# Reading a nanobody interface with a cyanobacterial AIG2-like protein

The target is a gamma-glutamylcyclotransferase AIG2-like domain-containing protein from Cyanobacteriota, possibly one domain of it.

Target sequence: MSIQVFVYGTLKPGEVNYQRYCEGKVIAAQPAIALGQLFNLPIGYPAMIPGNSPVRGFLLTFTEPTLLTVLDQLEDYNPQRIPEDNEYYRQQVTIYDLANQSLGQAWIYLMQPERVQRLGGTLISSGWWNPMKSEL

Starting nanobody: QVQLVESGGGLVQAGGSLRLSCAASGSTFGISPMGWYRQAPGKQRDFLAVIRRKGATNYADSVKGRFTISRDNAKNTAYLQMNSLKVEDTAVYYCAALDMGPGLEIYWGQGTQVTVSS

A model of the two together, with the target as the first chain:
């Protein structure tokens, strides 16, 4: 049974957390699109909220449930807490390939919109997060 | 209230290494991300690296591969291992921590000088 997670930040292939936590444990990583709104946070990593704009990232496929537990820990997601007490929460969403064909459902980590706003998040209209310097 | 104290700065020759420490004390319960920034004379304060409580990291492109951030949650301390130092790394290095509690408070250390000589 495979598990699918859409990643758009530091867990993308080529990013430091992918190398550290995902390399050698995923069976596939393919470019993909999820709908939402993507923000850069001044604290040095991105967040996505619900929305209807294309966000570009990767669909990771793996079979070991321990990797999902590691990702939940990295994202400060605990399903026993209310979502507002987690840094990120996760839900199943439809993921699309680059031709806008459905790839089915995958997990995605989202942040509460109010938290993004309070953290000073800035919209990334391109839908693609690059590691960028934080000014403050 | 949280206090951050940086240590480990100093003078080092180009190509050398330094390890900076940032110890957090006080009401540290809500502290999740801890990070390092630097400010060279006449320039803006630049982001270098961040680490979240459970170990997720990110780095500025200018330091990837040379700098490594880590943390010891039992000591409430973050570390920045700086290798292959260059003269352009000369700056005051600041630790920052974000309290993710209701106030979303950002705390800054007083800074530690790093000087890289050729």
């Amino acid at each position: 049974m495979s598990i699918q997670v859409f990643v758009y930040g530091t867990l993308k292939p080529g990013e430091v957390n992918y190398q550290r936590y995902c390399e050698g444990k995923v069976i596939a990583a393919q470019p993909a699109i999820a709908l939402g709104q993507l923000f850069n946070l001044p604290i040095g990593y991105p967040a996505m909220i619900p929305g209807n704009s294309p966000v570009r990232g990767f669909l990771l496929t793996f079979t070991e449930p321990t990797l999902l537990t590691v990702l939940d820990q990295l994202e400060d997601y605990n399903p026993q807490r209310i979502p507002e007490d987690n840094e990120y929460y996760r839900q199943q969403v439809t993921i699309y390939d680059l031709a806008n064909q459905s790839l089915g459902q995958a997990w995605i980590y989202l942040m509460q919109p109010e938290r993004v706003q309070r953290l000073g998040g800035t919209l990334i209209s391109s839908g693609w997060w690059n590691p960028m310097k934080s000014e403050l | 209230q949280v206090q951050l104290v940086e240590s480990g700065g100093g003078l080092v020759q180009a190509g050398g290494s330094l390890r900076l420490s940032c110890a957090a004390s006080g009401s540290t319960f809500g502290i999740s991300p801890m990070g390092w920034y630097r400010q060279a004379p006449g320039k803006q304060r630049d982001f270098l690296a961040v680490i979240r409580r459970k170990g997720a990291t990110n780095y500025a492109d200018s330091v990837k591969g040379r700098f490594t951030i880590s943390r010891d949650n039992a000591k409430n301390t973050a570390y920045l291992q700086m290798n292959s130092l260059k003269v352009e790394d000369t700056a005051v290095y600041y630790c920052a921590a974000l309290d993710m509690g209701p106030g979303l408070e950002i705390y800054w250390g007083q800074g530690t000088q790093v000087t890289v000589s050729s």

The site includes the target's Ile43–Tyr45 stretch, acidic Glu75 and Glu87, and helical Arg115, Arg118 and Leu119. The nanobody binds in the model mainly through CDR2 and CDR3, and is numbered sequentially along its chain. All structures and binding outcomes here are computed, not measured.

## 1. Asn58→Arg

The binder's Asn58, in CDR2, hydrogen-bonds to the target's Gly44 backbone and lies against Thr10 and Trp129. Would skipping Asn58→Arg mean missing a better binder?

No, predicted binding declines, and the starting design stays. No reliable pose emerges. Arginine is probably too long to reproduce asparagine's short reach to the backbone.

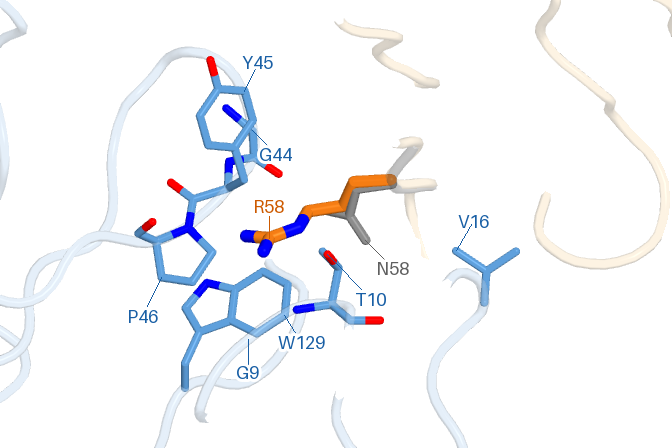
Asn58→Arg overlaid on the earlier pose near target Thr10, Gly44 and Trp129, with the old side chain gray, the new one orange and target residues blue. Only one of the repeated predictions is pictured each time, with dashes for its possible hydrogen bonds; a bond that most other predictions lack is treated as absent in the text.

## 2. Ala56→Val + Asn58→Arg

In CDR2, Ala56 touches the target's Leu74, while Asn58 bonds to Gly44. Relative to the best design so far, would this pair be expected to raise or lower binding?

Lower it, most likely. The complex is again uncertain. Arg58 alone already does this, so little is learned about valine, and neither replacement is kept.

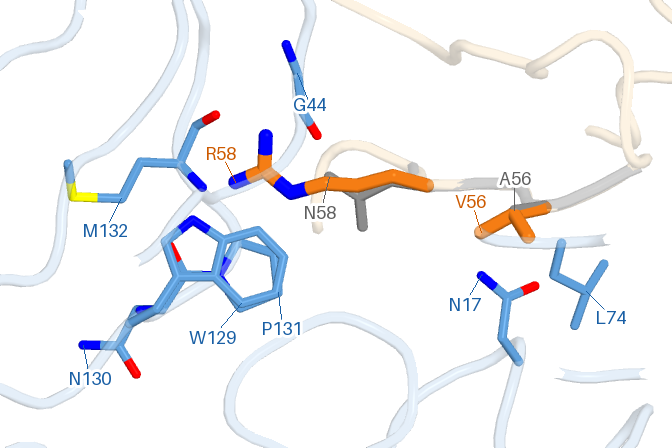
Ala56→Val + Asn58→Arg overlaid on the earlier pose near target Gly44, Leu74 and Trp129.

## 3. Leu98→Phe

Leu98, in CDR3, rests against the target's Ile43 and Leu119. Does phenylalanine undermine what the best design so far does well?

No, it keeps pace in the prediction, though it is not adopted. Phe98 touches only Ile43, while the binder's Met100 gains a backbone hydrogen bond to target Arg115. This greasy patch seems to tolerate a ring without rewarding it.

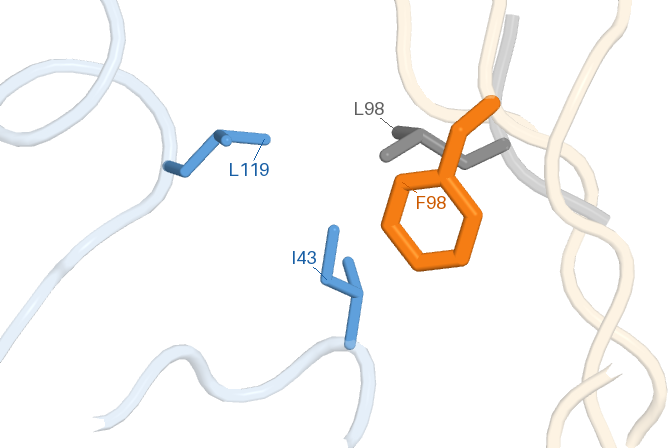
Leu98→Phe beside target Ile43 and Leu119.

## 4. Val50→Thr

Val50, in CDR2, sits against the target's Gly44 and Tyr45. Would threonine tighten or loosen the modelled grip?

Loosen it, so valine stays. The variant cannot be placed with confidence. Threonine has nearly valine's shape, suggesting that its hydroxyl is unwelcome in a nonpolar contact.

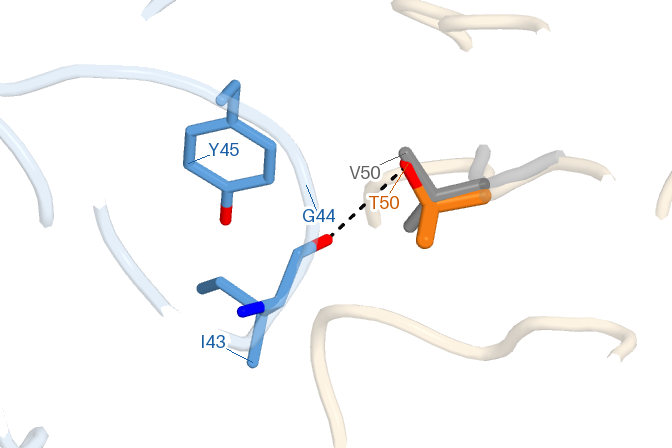
Val50→Thr beside target Ile43, Gly44 and Tyr45.

## 5. Leu104→Asp

Leu104, in CDR3, leans on the target's Arg118 and Leu119. Is predicted binding increased, decreased or unchanged by aspartate?

Increased, by a large margin, making this the best design so far. Asp104 forms salt bridges with target Arg115 and Arg118 and touches Leu119. Pairing a carboxylate with two positive charges probably outweighs the binder's loss of contact between Ala56 and target Leu74.

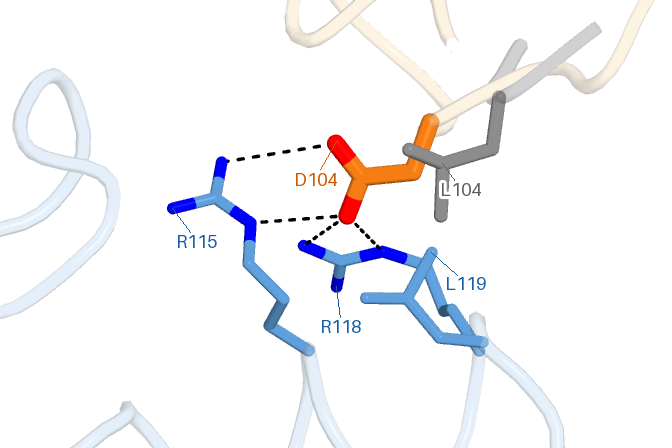
Leu104→Asp beside target Arg115, Arg118 and Leu119.

## 6. Ser32→Gly + Leu98→Arg

Ser32, in CDR1, hydrogen-bonds to the target's Glu87, and Leu98 now contacts Leu119. Does this pair sacrifice binding strength?

Yes, predicted strength falls sharply, no dependable pose remains, and the pair is dropped. Glycine removes the bonding hydroxyl, while arginine brings positive charge to a greasy patch near the target's own arginines. Either could be responsible.

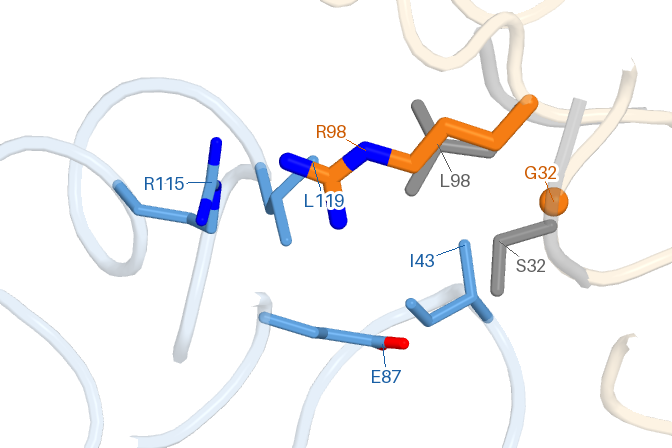
Ser32→Gly + Leu98→Arg overlaid on the earlier pose near target Ile43, Glu87, Arg115 and Leu119.

## 7. Asn58→Arg + Leu98→Phe

With Asp104 in place, the binder's Asn58 meets target Thr10 and Gly44, and Leu98 meets Leu119. Would leaving this pair out mean missing a better binder?

No, leave it out; predicted binding drops steeply and the pose is unresolved. Arg58 is the likelier cause, since it hurt the starting design on its own whereas Phe98 was neutral.

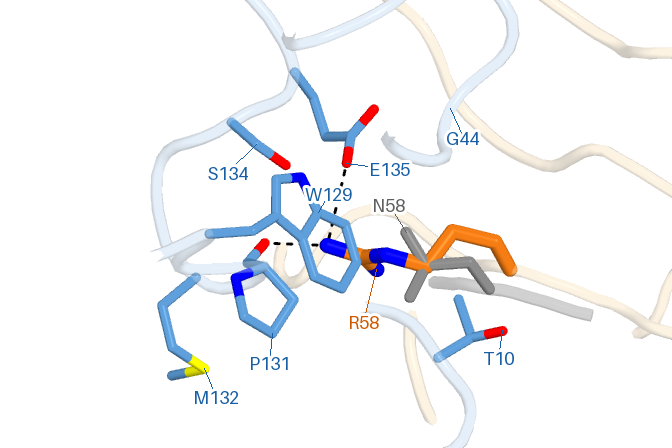
Asn58→Arg near target Thr10, Gly44 and Trp129.

## 8. Pro33→Asn + Arg52→Lys

Pro33, in CDR1, lies against the target's Tyr45. Arg52, in CDR2, touches Tyr45 and Tyr88, hydrogen-bonds to the Leu74 backbone, and forms salt bridges with Glu75 and Glu87. Should this pair raise or lower expected binding?

Lower it, and greatly, so both original residues stay. No convincing complex forms. Lysine keeps the charge but lacks the broad guanidinium group that can serve several partners at once. Losing proline's rigid ring may matter too, and the effects cannot be separated.

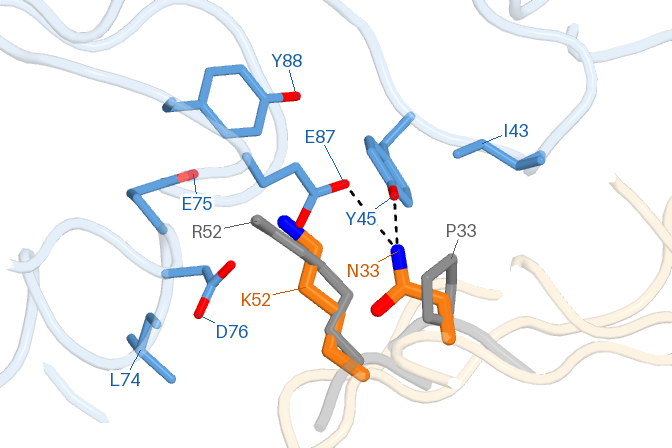
Pro33→Asn + Arg52→Lys near target Tyr45, Leu74, Glu75, Glu87 and Tyr88.

## 9. Thr57→Gln + Asp104→Val

Thr57, in CDR2, bonds through its backbone to the target's Asn17, while Asp104 pairs with Arg115 and Arg118. Do these replacements undermine the best design so far?

No, predicted binding holds about level, and the design with Asp104 remains the base. Val104 gives up the salt bridges but touches target Arg118 and Leu119. Gln57 keeps the backbone bond and reaches Val16 and Arg20. Elsewhere, the binder's Ala56 and Met100 gain contacts while Leu98 loses one. The gains may offset the lost charge pairing, but neither replacement is isolated.

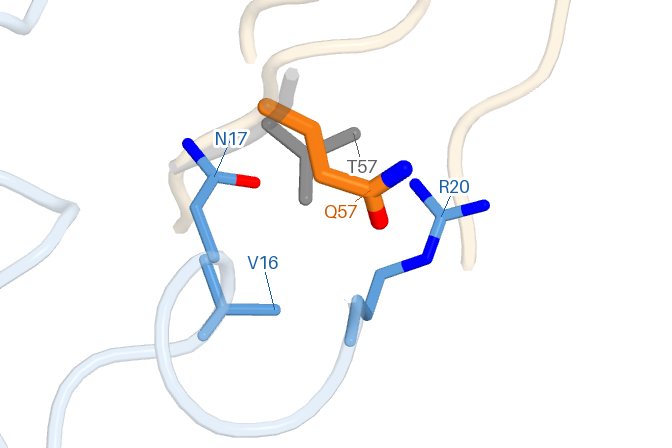
Thr57→Gln beside target Val16, Asn17 and Arg20.

## 10. Ala56→Val + Met100→Phe

Ala56 now only grazes the target's Asn17, Tyr21 and Leu74. Met100, in CDR3, lies against Glu87 and Arg115. Would this pair tighten or loosen the modelled grip?

Tighten it, and this becomes the best design so far. Val56 settles against target Leu74, while Phe100 keeps methionine's partners and adds Leu119. The binder also gains backbone hydrogen bonds from Lys54 to target Tyr21 and Gly101 to target Glu84, though Arg52 and Asn58 each lose some packing. Fuller nonpolar contact plausibly helps, but the credit belongs to the pair.

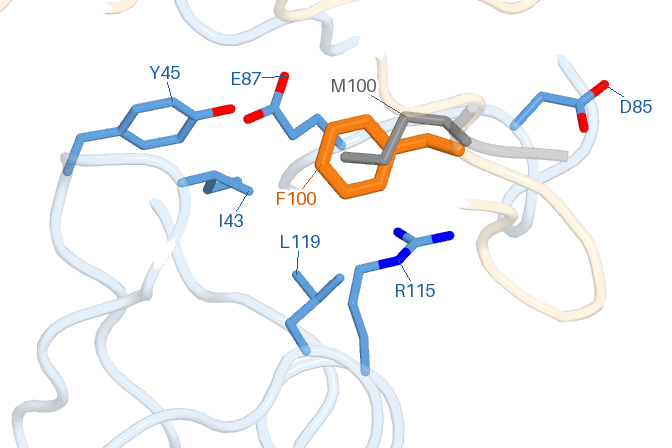
Met100→Phe near target Glu87, Arg115 and Leu119.

## 11. Asn58→Glu + Asp104→Trp

The binder's Asn58 contacts target Gly44 and Trp129, and Asp104 bridges Arg115 and Arg118. Does this pair leave predicted binding increased, decreased or unchanged?

Decreased, substantially, and it is discarded. The nanobody adopts a different pose, with Glu58 just brushing target Pro42 and Trp104 against Thr10, Val16 and Pro131. Removing two polar anchors together probably destabilizes the original arrangement.

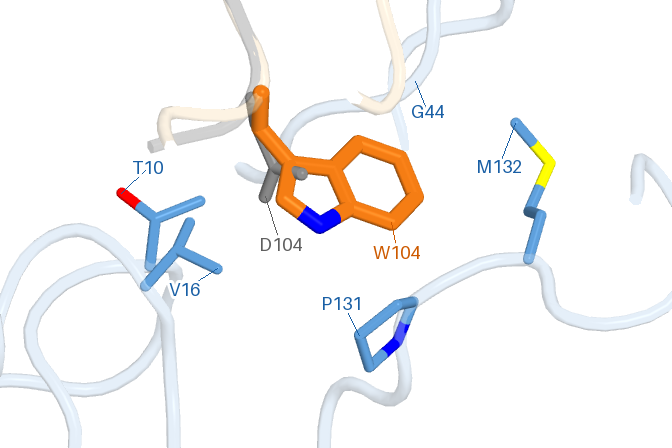
Asp104→Trp near target Thr10, Val16 and Pro131, with the old binder overlaid on the new pose.

## 12. Asn58→Lys

Asn58 still bonds to the target's Gly44 backbone and rests on Trp129. Does lysine here sacrifice binding strength?

Yes, heavily, according to the prediction, so asparagine stays. No trustworthy pose is found. Every long, charged side chain tried here accompanies a loss, suggesting that the spot suits a compact, neutral hydrogen-bonding group.

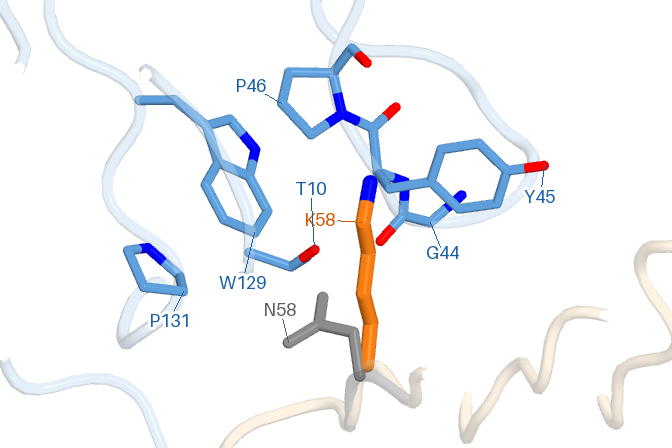
Asn58→Lys overlaid on the earlier pose near target Thr10, Gly44 and Trp129.

## 13. Lys54→Gly

Lys54, in CDR2, touches the target's Gln73 and Leu74 and bonds through its backbone to Tyr21. Would passing over glycine mean missing a better binder?

No, it is predicted to bind about the same, and lysine is retained. Gly54 only skims those three target residues, so the lost contacts apparently contribute little.

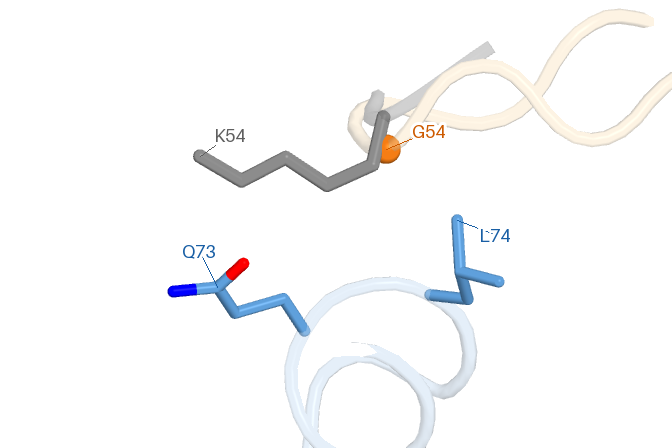
Lys54→Gly beside target Gln73 and Leu74.

## 14. Val50→Leu

The binder's Val50 still lies against target Gly44 and Tyr45. Would leucine be expected to raise or lower binding?

Lower it, most likely by a lot, and valine stays. The pose becomes uncertain. Leucine is nonpolar but longer, and may crowd this close contact. Together with the threonine result, this suggests that both size and polarity matter.

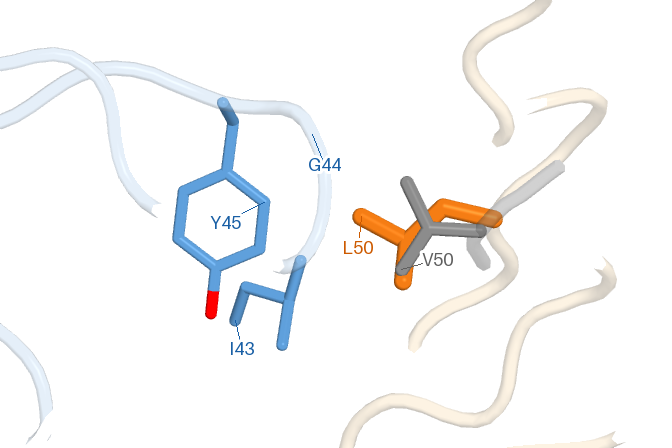
Val50→Leu beside target Ile43, Gly44 and Tyr45.

## 15. Asp104→Ser

The binder's Asp104 forms salt bridges with target Arg115 and Arg118. Does serine undermine what the best design so far does well?

Yes, predicted binding is far weaker, with no reliable pose, and aspartate stays. Serine offers neither aspartate's charge nor the nonpolar surface of valine or leucine, which may leave this end of CDR3 with little to hold it.

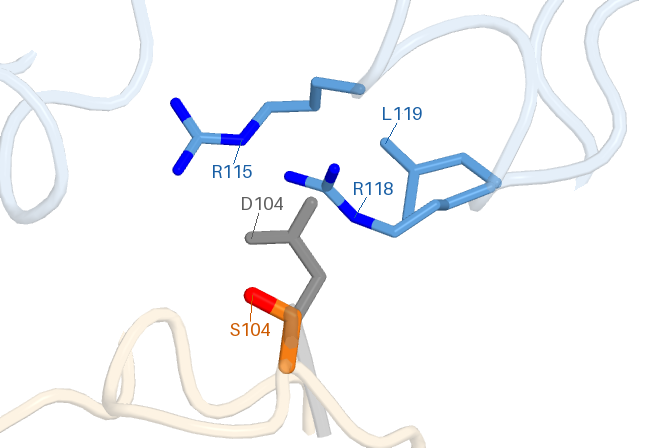
Asp104→Ser overlaid on the earlier pose near target Arg115, Arg118 and Leu119.

## What this target wants from a binder

The best design overall is design 10, carrying Ala56→Val + Met100→Phe + Leu104→Asp. It has a confidently modelled interface and is predicted to bind far better than the start.

Final nanobody: QVQLVESGGGLVQAGGSLRLSCAASGSTFGISPMGWYRQAPGKQRDFLAVIRRKGVTNYADSVKGRFTISRDNAKNTAYLQMNSLKVEDTAVYYCAALDFGPGDEIYWGQGTQVTVSS

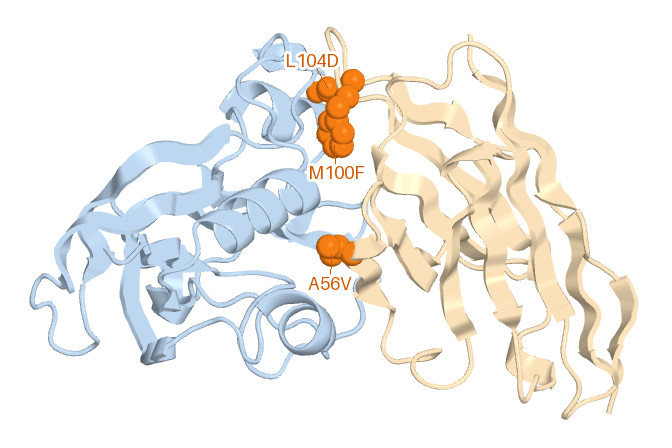
The whole final complex, with the target pale blue, the binder pale orange and side chains that differ from the start as orange spheres.

The predictions favor complementary charges in two places: binder Asp104 against target Arg115 and Arg118, and binder Arg52 against target Glu75 and Glu87. Aspartate gives the clearest single gain, although valine there keeps pace when paired with Gln57. Arg52 is richly connected but is only replaced alongside Pro33.

Around the target's Gly44 and Tyr45, they favor a small nonpolar valine at binder position 50 and a short, neutral asparagine at 58. Nonpolar side chains also suit binder position 98, by target Ile43 and Leu119, and positions 56 and 100 together, by target Leu74 and Leu119. Binder position 54 tolerates losing its side chain.

The predictions disfavor long, charged residues at binder position 58, threonine or leucine at 50, and serine at 104. They also argue against the pairs Ser32→Gly + Leu98→Arg, Pro33→Asn + Arg52→Lys and Asn58→Glu + Asp104→Trp, without showing which member costs more.